# Fitting a minibinder to a DUF3168 domain-containing protein

How does a small protein hold on to a surface where greasy and charged side chains sit shoulder to shoulder? Covering the hydrophobic ones means coming close to the charges, which pay a price when they lose water without finding a partner. That was the problem posed by our target, a DUF3168 domain-containing protein from a marine sediment metagenome.

The target sequence: MTLHEAIGYRLINSTDITALVSAAKITHGDRPQGGVPCINFFMAGYIPIANGVVESTLFQISCRAAKAEDAVAIAREVAFLFHNLKAVVNGFDFRMGTVENQLLLKEPDTELWHVPIDIRFSNLDSTVN

The starting binder, 63 residues long: QEPLMVKYEDDKLYVFKDGKWKEVDKILSMEEIDRRKGLAWARVKFEVDGKEYPGYVAIPLNN

The predicted pose of the binder on its target:
């Protein structure tokens, strides 16, 4: 199981998240069809560390809703789900998750509220071993 | 009135503006709205370049 698959697995299996956003509206890469509320997430950066044994991977997890308070509520649950995460999730070893950035935007064309959250994950690079 | 990217670090609020992070001119208010797992969320108002902005920040909790 890869990092992006483990992130998706954890999001879909969180009752706090799925109470706010349908599992069908949580996607890796492109935003899901059918409007808001929704979450999409993607890799925004990658840094190998300790001679490539450890990797530092930045993911943006974008939370969208029709109302600002709803987008922020989704984003809060996402942040709490991953911040200081040290756990094995469906066979993936999360060594640490750190919320680094967040922002609240109103998209001018759609008038949707968007909270992109940057979360940095530290994990062992299994491809190096 | 468009929101800006913000972060909170070492008791200071920073905004991403003009391609760089800069400290906001003034924090006008900060209200904690949620706290779990070593992270607090706060609703903020701040001033930069003579304008007031709303924001939300996640704040890592330390001892």
């Amino acid at each position: 199981m890869t990092l992006h698959e483990a992130i998706g697995y954890r999001l879909i299996n969180s009752t706090d998240i799925t109470a706010l956003v349908s599992a069908a509206k949580i996607t890796h890469g492109d935003r899901p069809q059918g409007g808001v509320p929704c979450i999409n997430f993607f890799m925004a950066g990658y840094i190998p560390i300790a001679n490539g044994v450890v990797e530092s991977t930045l993911f943006q997890i974008s939370c969208r809703a029709a109302k600002a308070e709803d987008a922020v509520a989704i984003a809060r649950e996402v942040a709490f789900l991953f911040h200081n995460l040290k756990a094995v999730v469906n066979g993936f070893d999360f060594r640490m998750g750190t919320v680094e950035n967040q922002l609240l935007l109103k998209e001018p064309d759609t008038e949707l509220w968007h909270v992109p959250i940057d979360i940095r994950f530290s994990n062992l690079d299994s491809t190096v071993n | 009135q468009e929101p800006l990217m913000v972060k909170y670090e070492d008791d200071k609020l920073y905004v991403f503006k003009d391609g760089k992070w800069k400290e906001v001119d003034k924090i006008l208010s900060m209200e904690e709205i949620d706290r779990r797992k070593g992270l607090a969320w706060a609703r903020v108002k701040f001033e930069v370049d003579g304008k007031e902005y709303p924001g939300y920040v996640a704040i890592p909790l330390n001892n």

Every structure and outcome here came from a computer's prediction of the interface, and none from an experiment.

At the outset, binder Ile33, Asp34, Arg36, Leu39 and Trp41 lay along the target helix carrying Arg76, Glu77 and Phe80, while binder Pro3 and Met5 met target Leu105 and Leu103. A script made the swaps, and each candidate was built from, and compared with, the current lead.

## Ala42Tyr + Ala58Gln

Both alanines sat in binder strands. Ala42 had no steady target contact, and Ala58 grazed target Val99 and Gln102. In this binder, the pair was predicted to boost binding, and it became the current lead.

Tyr42 still had no steady partner, and Gln58 only brushed target Ala79, Val99 and Gln102. Elsewhere, binder Glu2 gained a salt bridge to target Lys106 and packing on Trp113, and binder Pro3 reached Ala68. Binder Trp41 lost target Ala79, and Tyr56 its backbone hydrogen bond to Gln102. The binder may have settled differently, but neither swap could be credited alone.

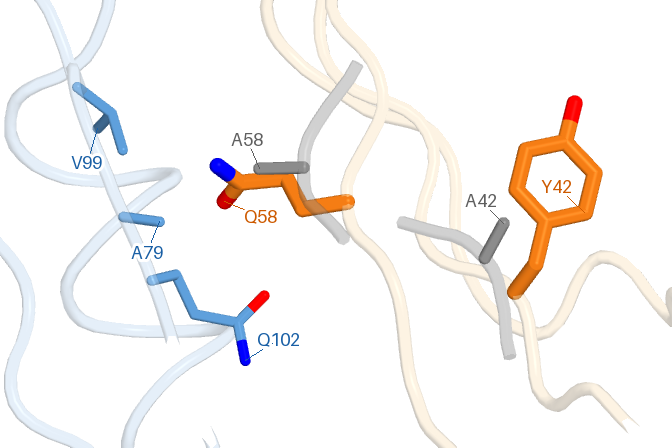
Ala42Tyr + Ala58Gln, with target Ala79, Val99 and Gln102; old side chains are gray, new ones orange and target residues blue. In every panel, a dashed line is a polar contact in that particular model; the text counts only contacts that most of the models share.

## Leu39Val

Binder Leu39, in a strand, rested against target Ala79, Phe80 and His83. For the Leu39Val variant, the predicted strength of binding shrank sharply, and leucine stayed.

The model could not place this candidate reliably. Valine is shorter and branches nearer the backbone, so it probably could not fill the same hydrophobic space.

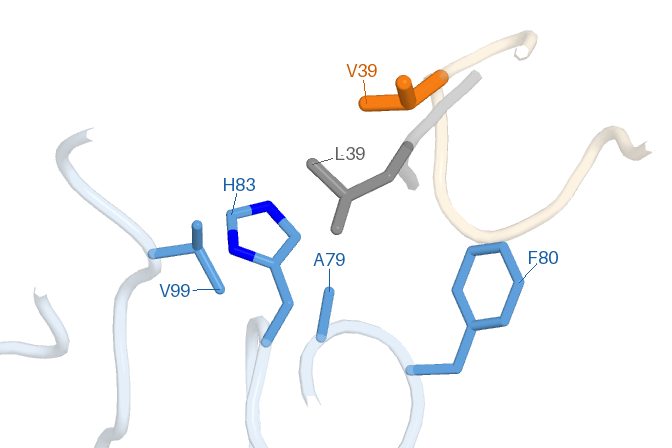
Leu39Val, with target Ala79, Phe80, His83 and Val99.

## Gly38Gln

Next door, the binder's loop residue Gly38 just skimmed target His83 and Asn84. Set against the current lead, Gly38Gln was a weaker binder in the prediction and was dropped.

No trustworthy pose emerged. Glycine allows backbone angles that other residues resist, and this loop may have needed them.

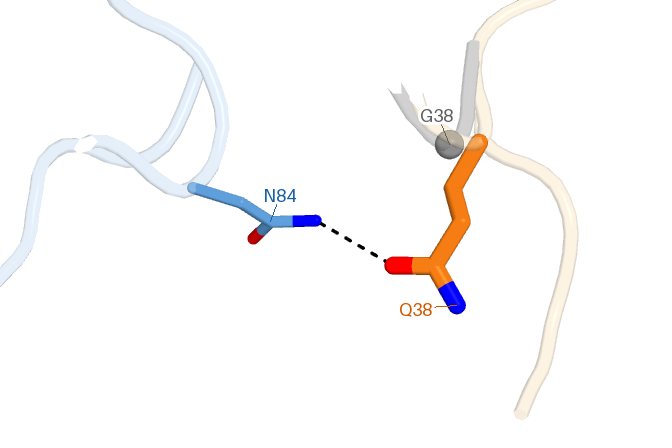
Gly38Gln, with target Asn84.

## Arg36Lys

From its strand, binder Arg36 formed a salt bridge with target Glu77 and leaned on Phe80. With lysine there, the binder was expected to bind better, and this became the current lead.

Lys36 kept Phe80 but gave up the bridge, and binder Asp34 lost its own to target Arg76. Meanwhile, binder Trp41 regained target Ala79, and binder Lys37 no longer sat near the like charge of target Arg10. Better packing and less repulsion may have outweighed the lost ion pairs.

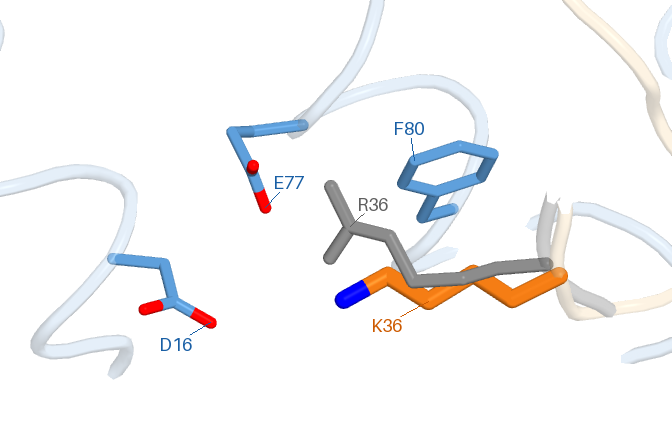
Arg36Lys, with target Asp16, Glu77 and Phe80.

## Asp34Leu + Lys36Tyr

These binder strand residues both touched target Phe80, with Asp34 also near the negative Glu77. With the two swaps, computed binding came out far weaker than for the current lead, and neither was kept.

The docking was too uncertain to read. Uncharged, bulky groups may have suited the charged surroundings of Phe80 poorly, though either swap could have been responsible.

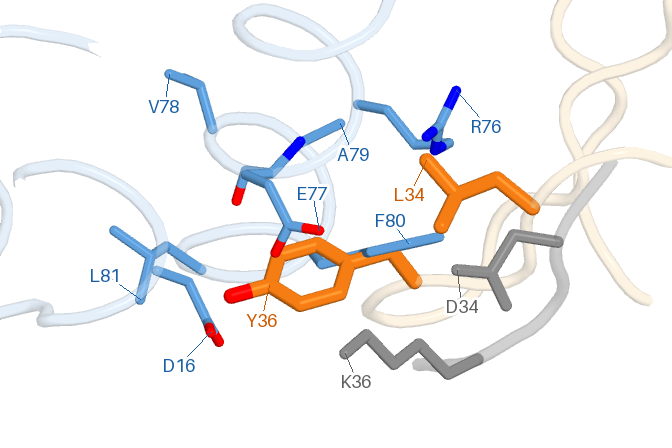
Asp34Leu + Lys36Tyr laid onto the earlier design's pose, with target Asp16, Arg76, Glu77 and Phe80 among the residues drawn.

## Trp41Phe

Binder Trp41 spread from its strand across target Val72, Ala75, Arg76, Ala79, Phe80 and Gln102. The Trp41Phe variant's affinity was estimated to be much lower than the current lead's, so tryptophan remained.

The candidate had no convincing placement. Phenylalanine is aromatic too, but its smaller ring likely could not span the patch that the indole covered.

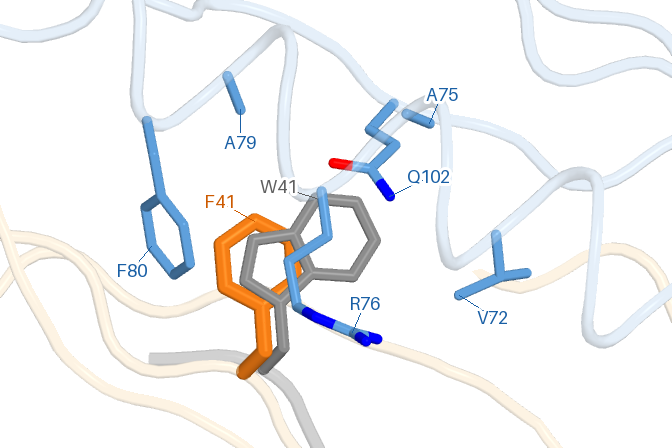
Trp41Phe, with target Val72, Ala75, Arg76, Ala79, Phe80 and Gln102.

## Met5Phe + Asp34Ala

Binder Met5, in a loop, lay on target Leu103, while Asp34 still sat by Phe80 and Glu77. Together, these swaps greatly reduced predicted binding and were discarded.

Phe5 touched target Gln102, Leu103 and Leu104, and Ala34 kept Phe80. Binder Lys36 found target Asp16, but binder Tyr56 lost Leu104, and Lys37 again approached the positive Arg10. The rigid ring may have displaced its neighbours, or the missing acid may have mattered; this candidate could not separate the two.

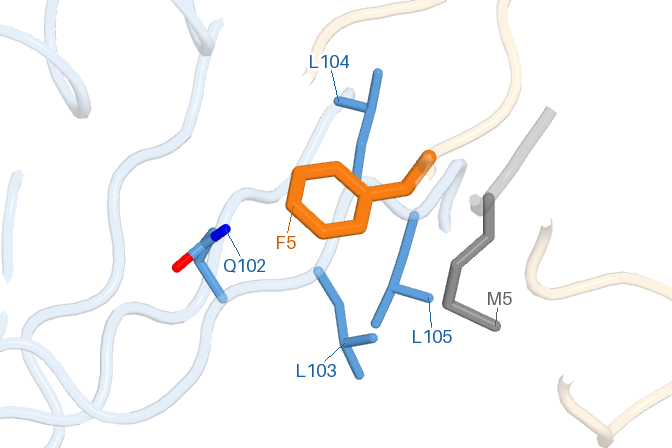
Met5Phe, with target Gln102, Leu103, Leu104 and Leu105.

## Asp34Glu

Here binder Asp34, against target Phe80 and near Glu77, was changed alone. For this variant, the modelled strength of binding grew, making it the current lead.

Glu34 formed a salt bridge with target Arg76 while staying on Phe80. The extra methylene apparently brought the carboxylate within reach of the arginine, a gain worth the continued closeness to Glu77.

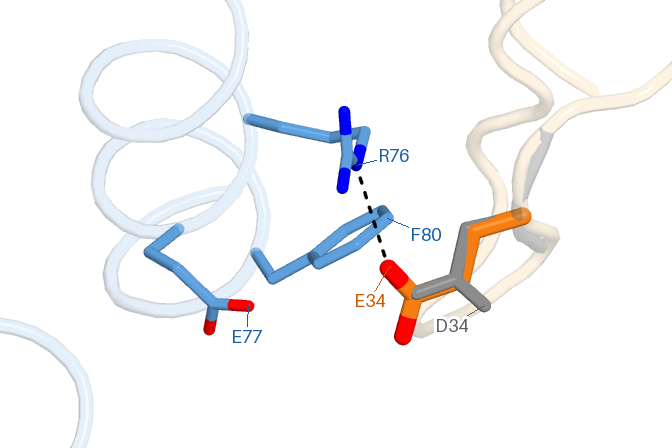
Asp34Glu, with target Arg76, Glu77 and Phe80.

## Glu34Tyr

Binder Glu34 now paired with target Arg76, touched Phe80 and neighboured Glu77. Against the current lead, Glu34Tyr was computed to be a far weaker binder, and glutamate was retained.

Its position on the target was unresolved. Tyrosine removed the charge that complemented Arg76, and its ring may also have crowded the helix.

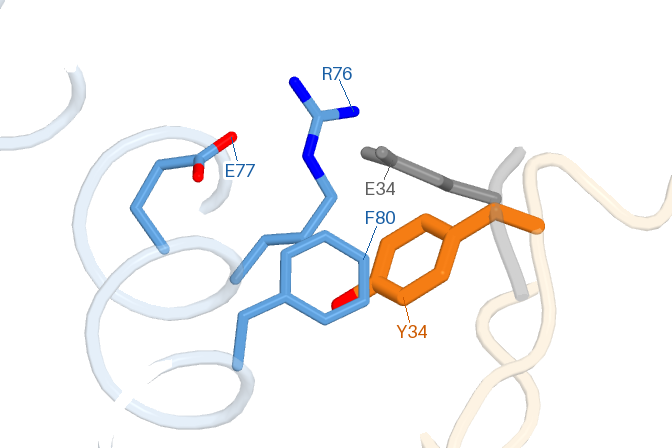
Glu34Tyr, with target Arg76, Glu77 and Phe80.

## Glu2Tyr

In the binder's N-terminal loop, Glu2 packed against target Lys106 and Trp113 and made a salt bridge with the lysine. With tyrosine substituted, the binder was predicted to bind much worse, so the swap was left behind.

Tyr2 touched both residues but could not form the ion pair. Binder Pro3 lost target Ala68, while binder Arg43 gained a bridge to Glu69. Packing alone seemed insufficient at position 2.

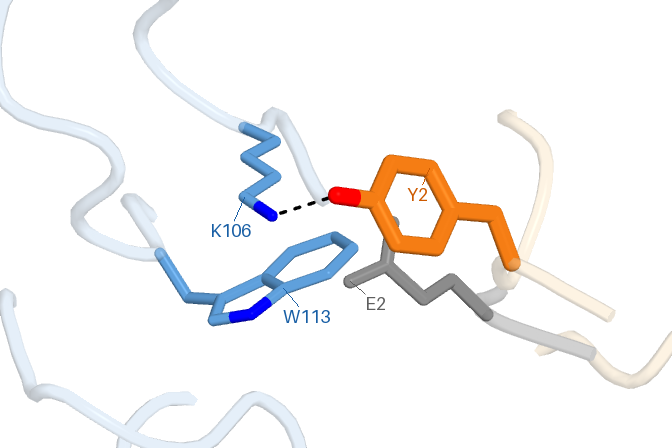
Glu2Tyr, with target Lys106 and Trp113.

## Glu2Met

Methionine then replaced the same binder glutamate beside target Lys106 and Trp113. Modelled binding came out far weaker than for the current lead, which stayed in place.

Met2 kept only Trp113, and binder Pro3 again left Ala68. New bridges from binder Lys36 and Arg43 to target Asp16 and Glu69 did not compensate. Methionine is flexible like glutamate, which pointed to the missing charge as the likely cause.

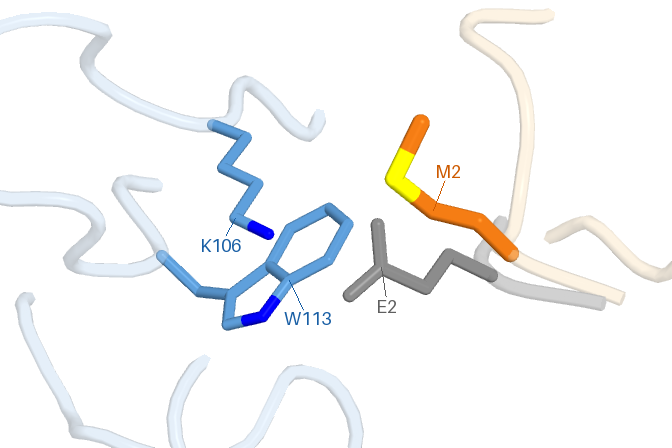
Glu2Met, with target Lys106 and Trp113.

## Glu2Pro

Proline took the place of binder Glu2, the partner of target Lys106 and Trp113. This variant's affinity was estimated to be far below the current lead's, and it went no further.

No dependable complex appeared. Besides removing the acid, proline may have stiffened the loop in an unhelpful shape.

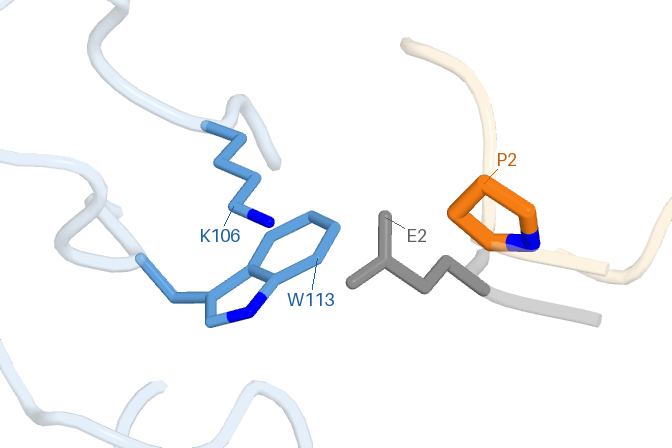
Glu2Pro, with target Lys106 and Trp113.

## Pro3Asp

One position along the loop, binder Pro3 nestled against target Ala68, Leu104 and Trp113. In this binder, Pro3Asp cut predicted binding steeply, and proline was kept.

Asp3 retained Ala68 and Trp113 but lost Leu104. Binder Glu2 let go of both Lys106 and Trp113, although binder Lys7 reached target Leu103. Proline's ring had probably both suited this nonpolar spot and held the neighbouring acid in position.

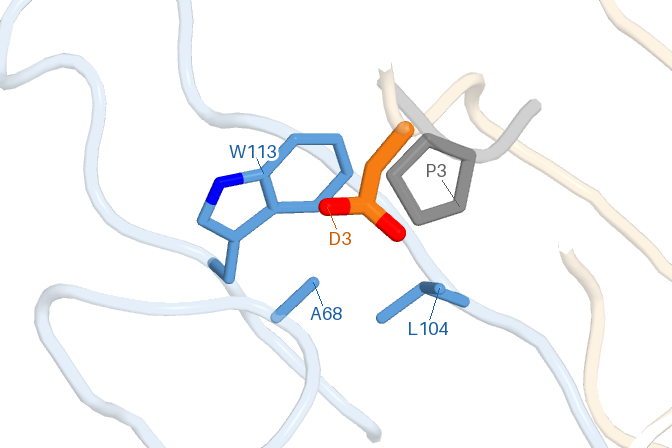
Pro3Asp, with target Ala68, Leu104 and Trp113.

## Glu2Lys

This swap reversed the charge of binder Glu2, which faced target Lys106 and Trp113. The computed strength of binding fell a long way, and the current lead was unchanged.

The model settled on no credible arrangement. Presumably an attraction to Lys106 had turned into a repulsion.

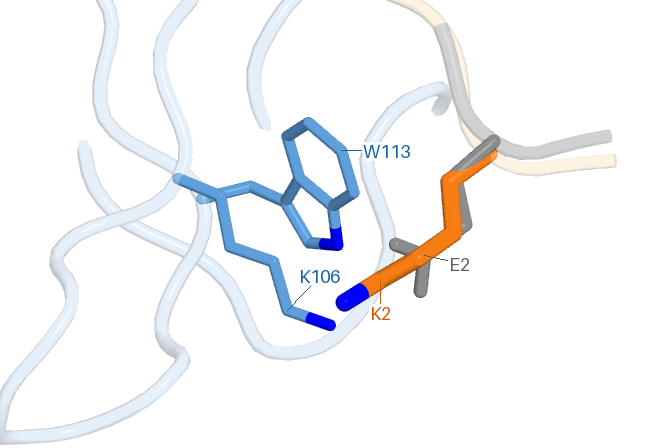
Glu2Lys laid onto the earlier design's pose, with target Lys106 and Trp113.

## Met5Leu

In the current lead, binder Met5 stretched across target Leu103, Leu104 and Leu105. By comparison, Met5Leu was modelled as a much weaker binder and was set aside.

Leu5 reached only Leu103. Binder Trp21 lost target Leu103 and binder Gln58 lost Gln102, though the Arg43 bridge to target Glu69 appeared. A long, unbranched chain seemed to fit these leucines best, consistent with the earlier phenylalanine candidate.

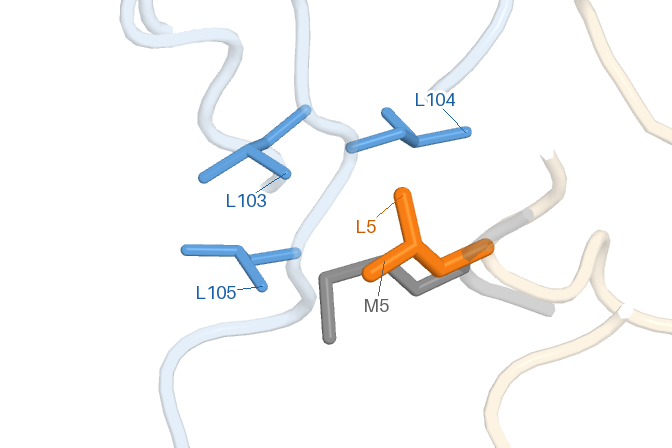
Met5Leu, with target Leu103, Leu104 and Leu105.

## Glu2Asp + Lys37Asn

Binder Glu2 engaged target Lys106 and Trp113, while the binder's loop residue Lys37 touched Phe80 and made a backbone hydrogen bond to Asn84. With both swaps, the binder was expected to bind better, and it became the current lead.

Asp2 preserved the salt bridge and the Trp113 contact. Asn37 kept the Asn84 bond and added a hydrogen bond to the backbone of target Phe80, and binder Gln58 now hydrogen-bonded to target Gln102. These bonds plausibly helped, but neither swap was tested alone.

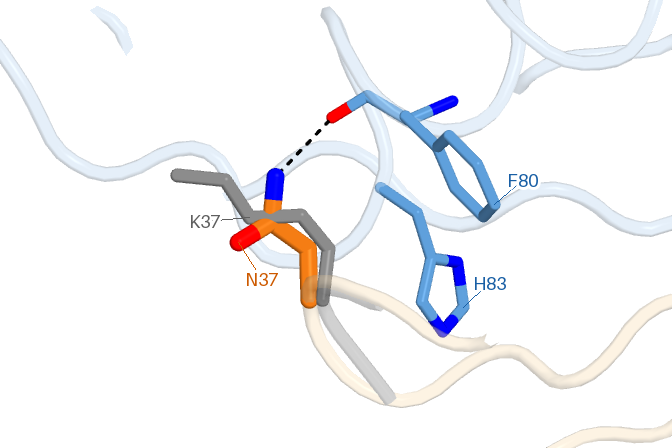
Lys37Asn, with target Phe80 and His83.

## Asp10Gly

Binder Asp10 sat in a loop with no lasting target contact. With Asp10Gly, predicted binding came out stronger than for the current lead, and the swap was adopted.

Gly10 had no steady contact either, so the interface did not explain the gain. Glycine may simply have eased a turn in the binder.

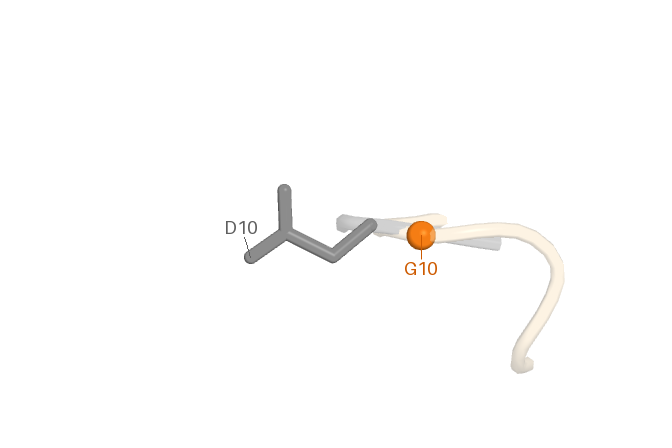
Asp10Gly, with no target residue close enough to be drawn.

## What this target wants from a binder

That candidate was the best overall, carrying Glu2Asp + Asp10Gly + Asp34Glu + Arg36Lys + Lys37Asn + Ala42Tyr + Ala58Gln. Its interface was modelled with confidence, and its predicted binding was far better than that of the starting design.

The final sequence: QDPLMVKYEGDKLYVFKDGKWKEVDKILSMEEIERKNGLAWYRVKFEVDGKEYPGYVQIPLNN

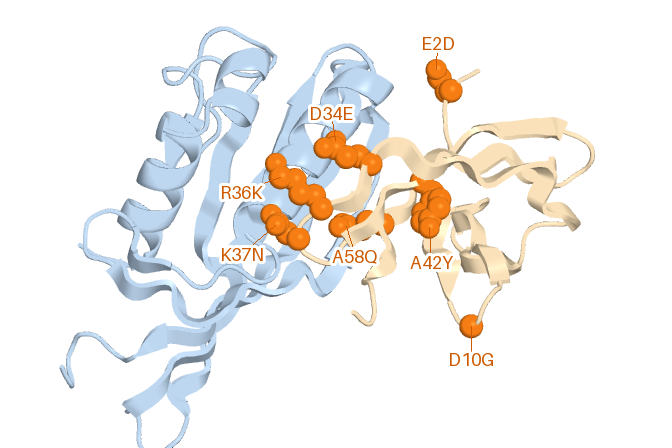
The whole final complex, with the target pale blue, the binder pale orange and side chains that differ from the start as orange spheres.

The predictions favored a closely fitted hydrophobic centre: binder Trp41 and Leu39 on the target helix around Ala79 and Phe80, with Pro3 and Met5 beside target Leu104. Around that centre, they favored an acid at binder position 2 for target Lys106 and glutamate at 34 for Arg76. Lysine was preferred at 36, where it finally lay on target Phe80 and paired with Asp16, and glycine at 38. Asparagine at 37 and glutamine at 58 supplied hydrogen bonds, though each arrived with another swap.

They disfavored shrinking Leu39 or Trp41, branching the side chain at 5, putting an acid at 3, and trading the acids at 2 or 34 for uncharged groups or, at 2, a positive one. Even conservative swaps mattered here, because the modelled interface depended on reach and shape as well as chemical class.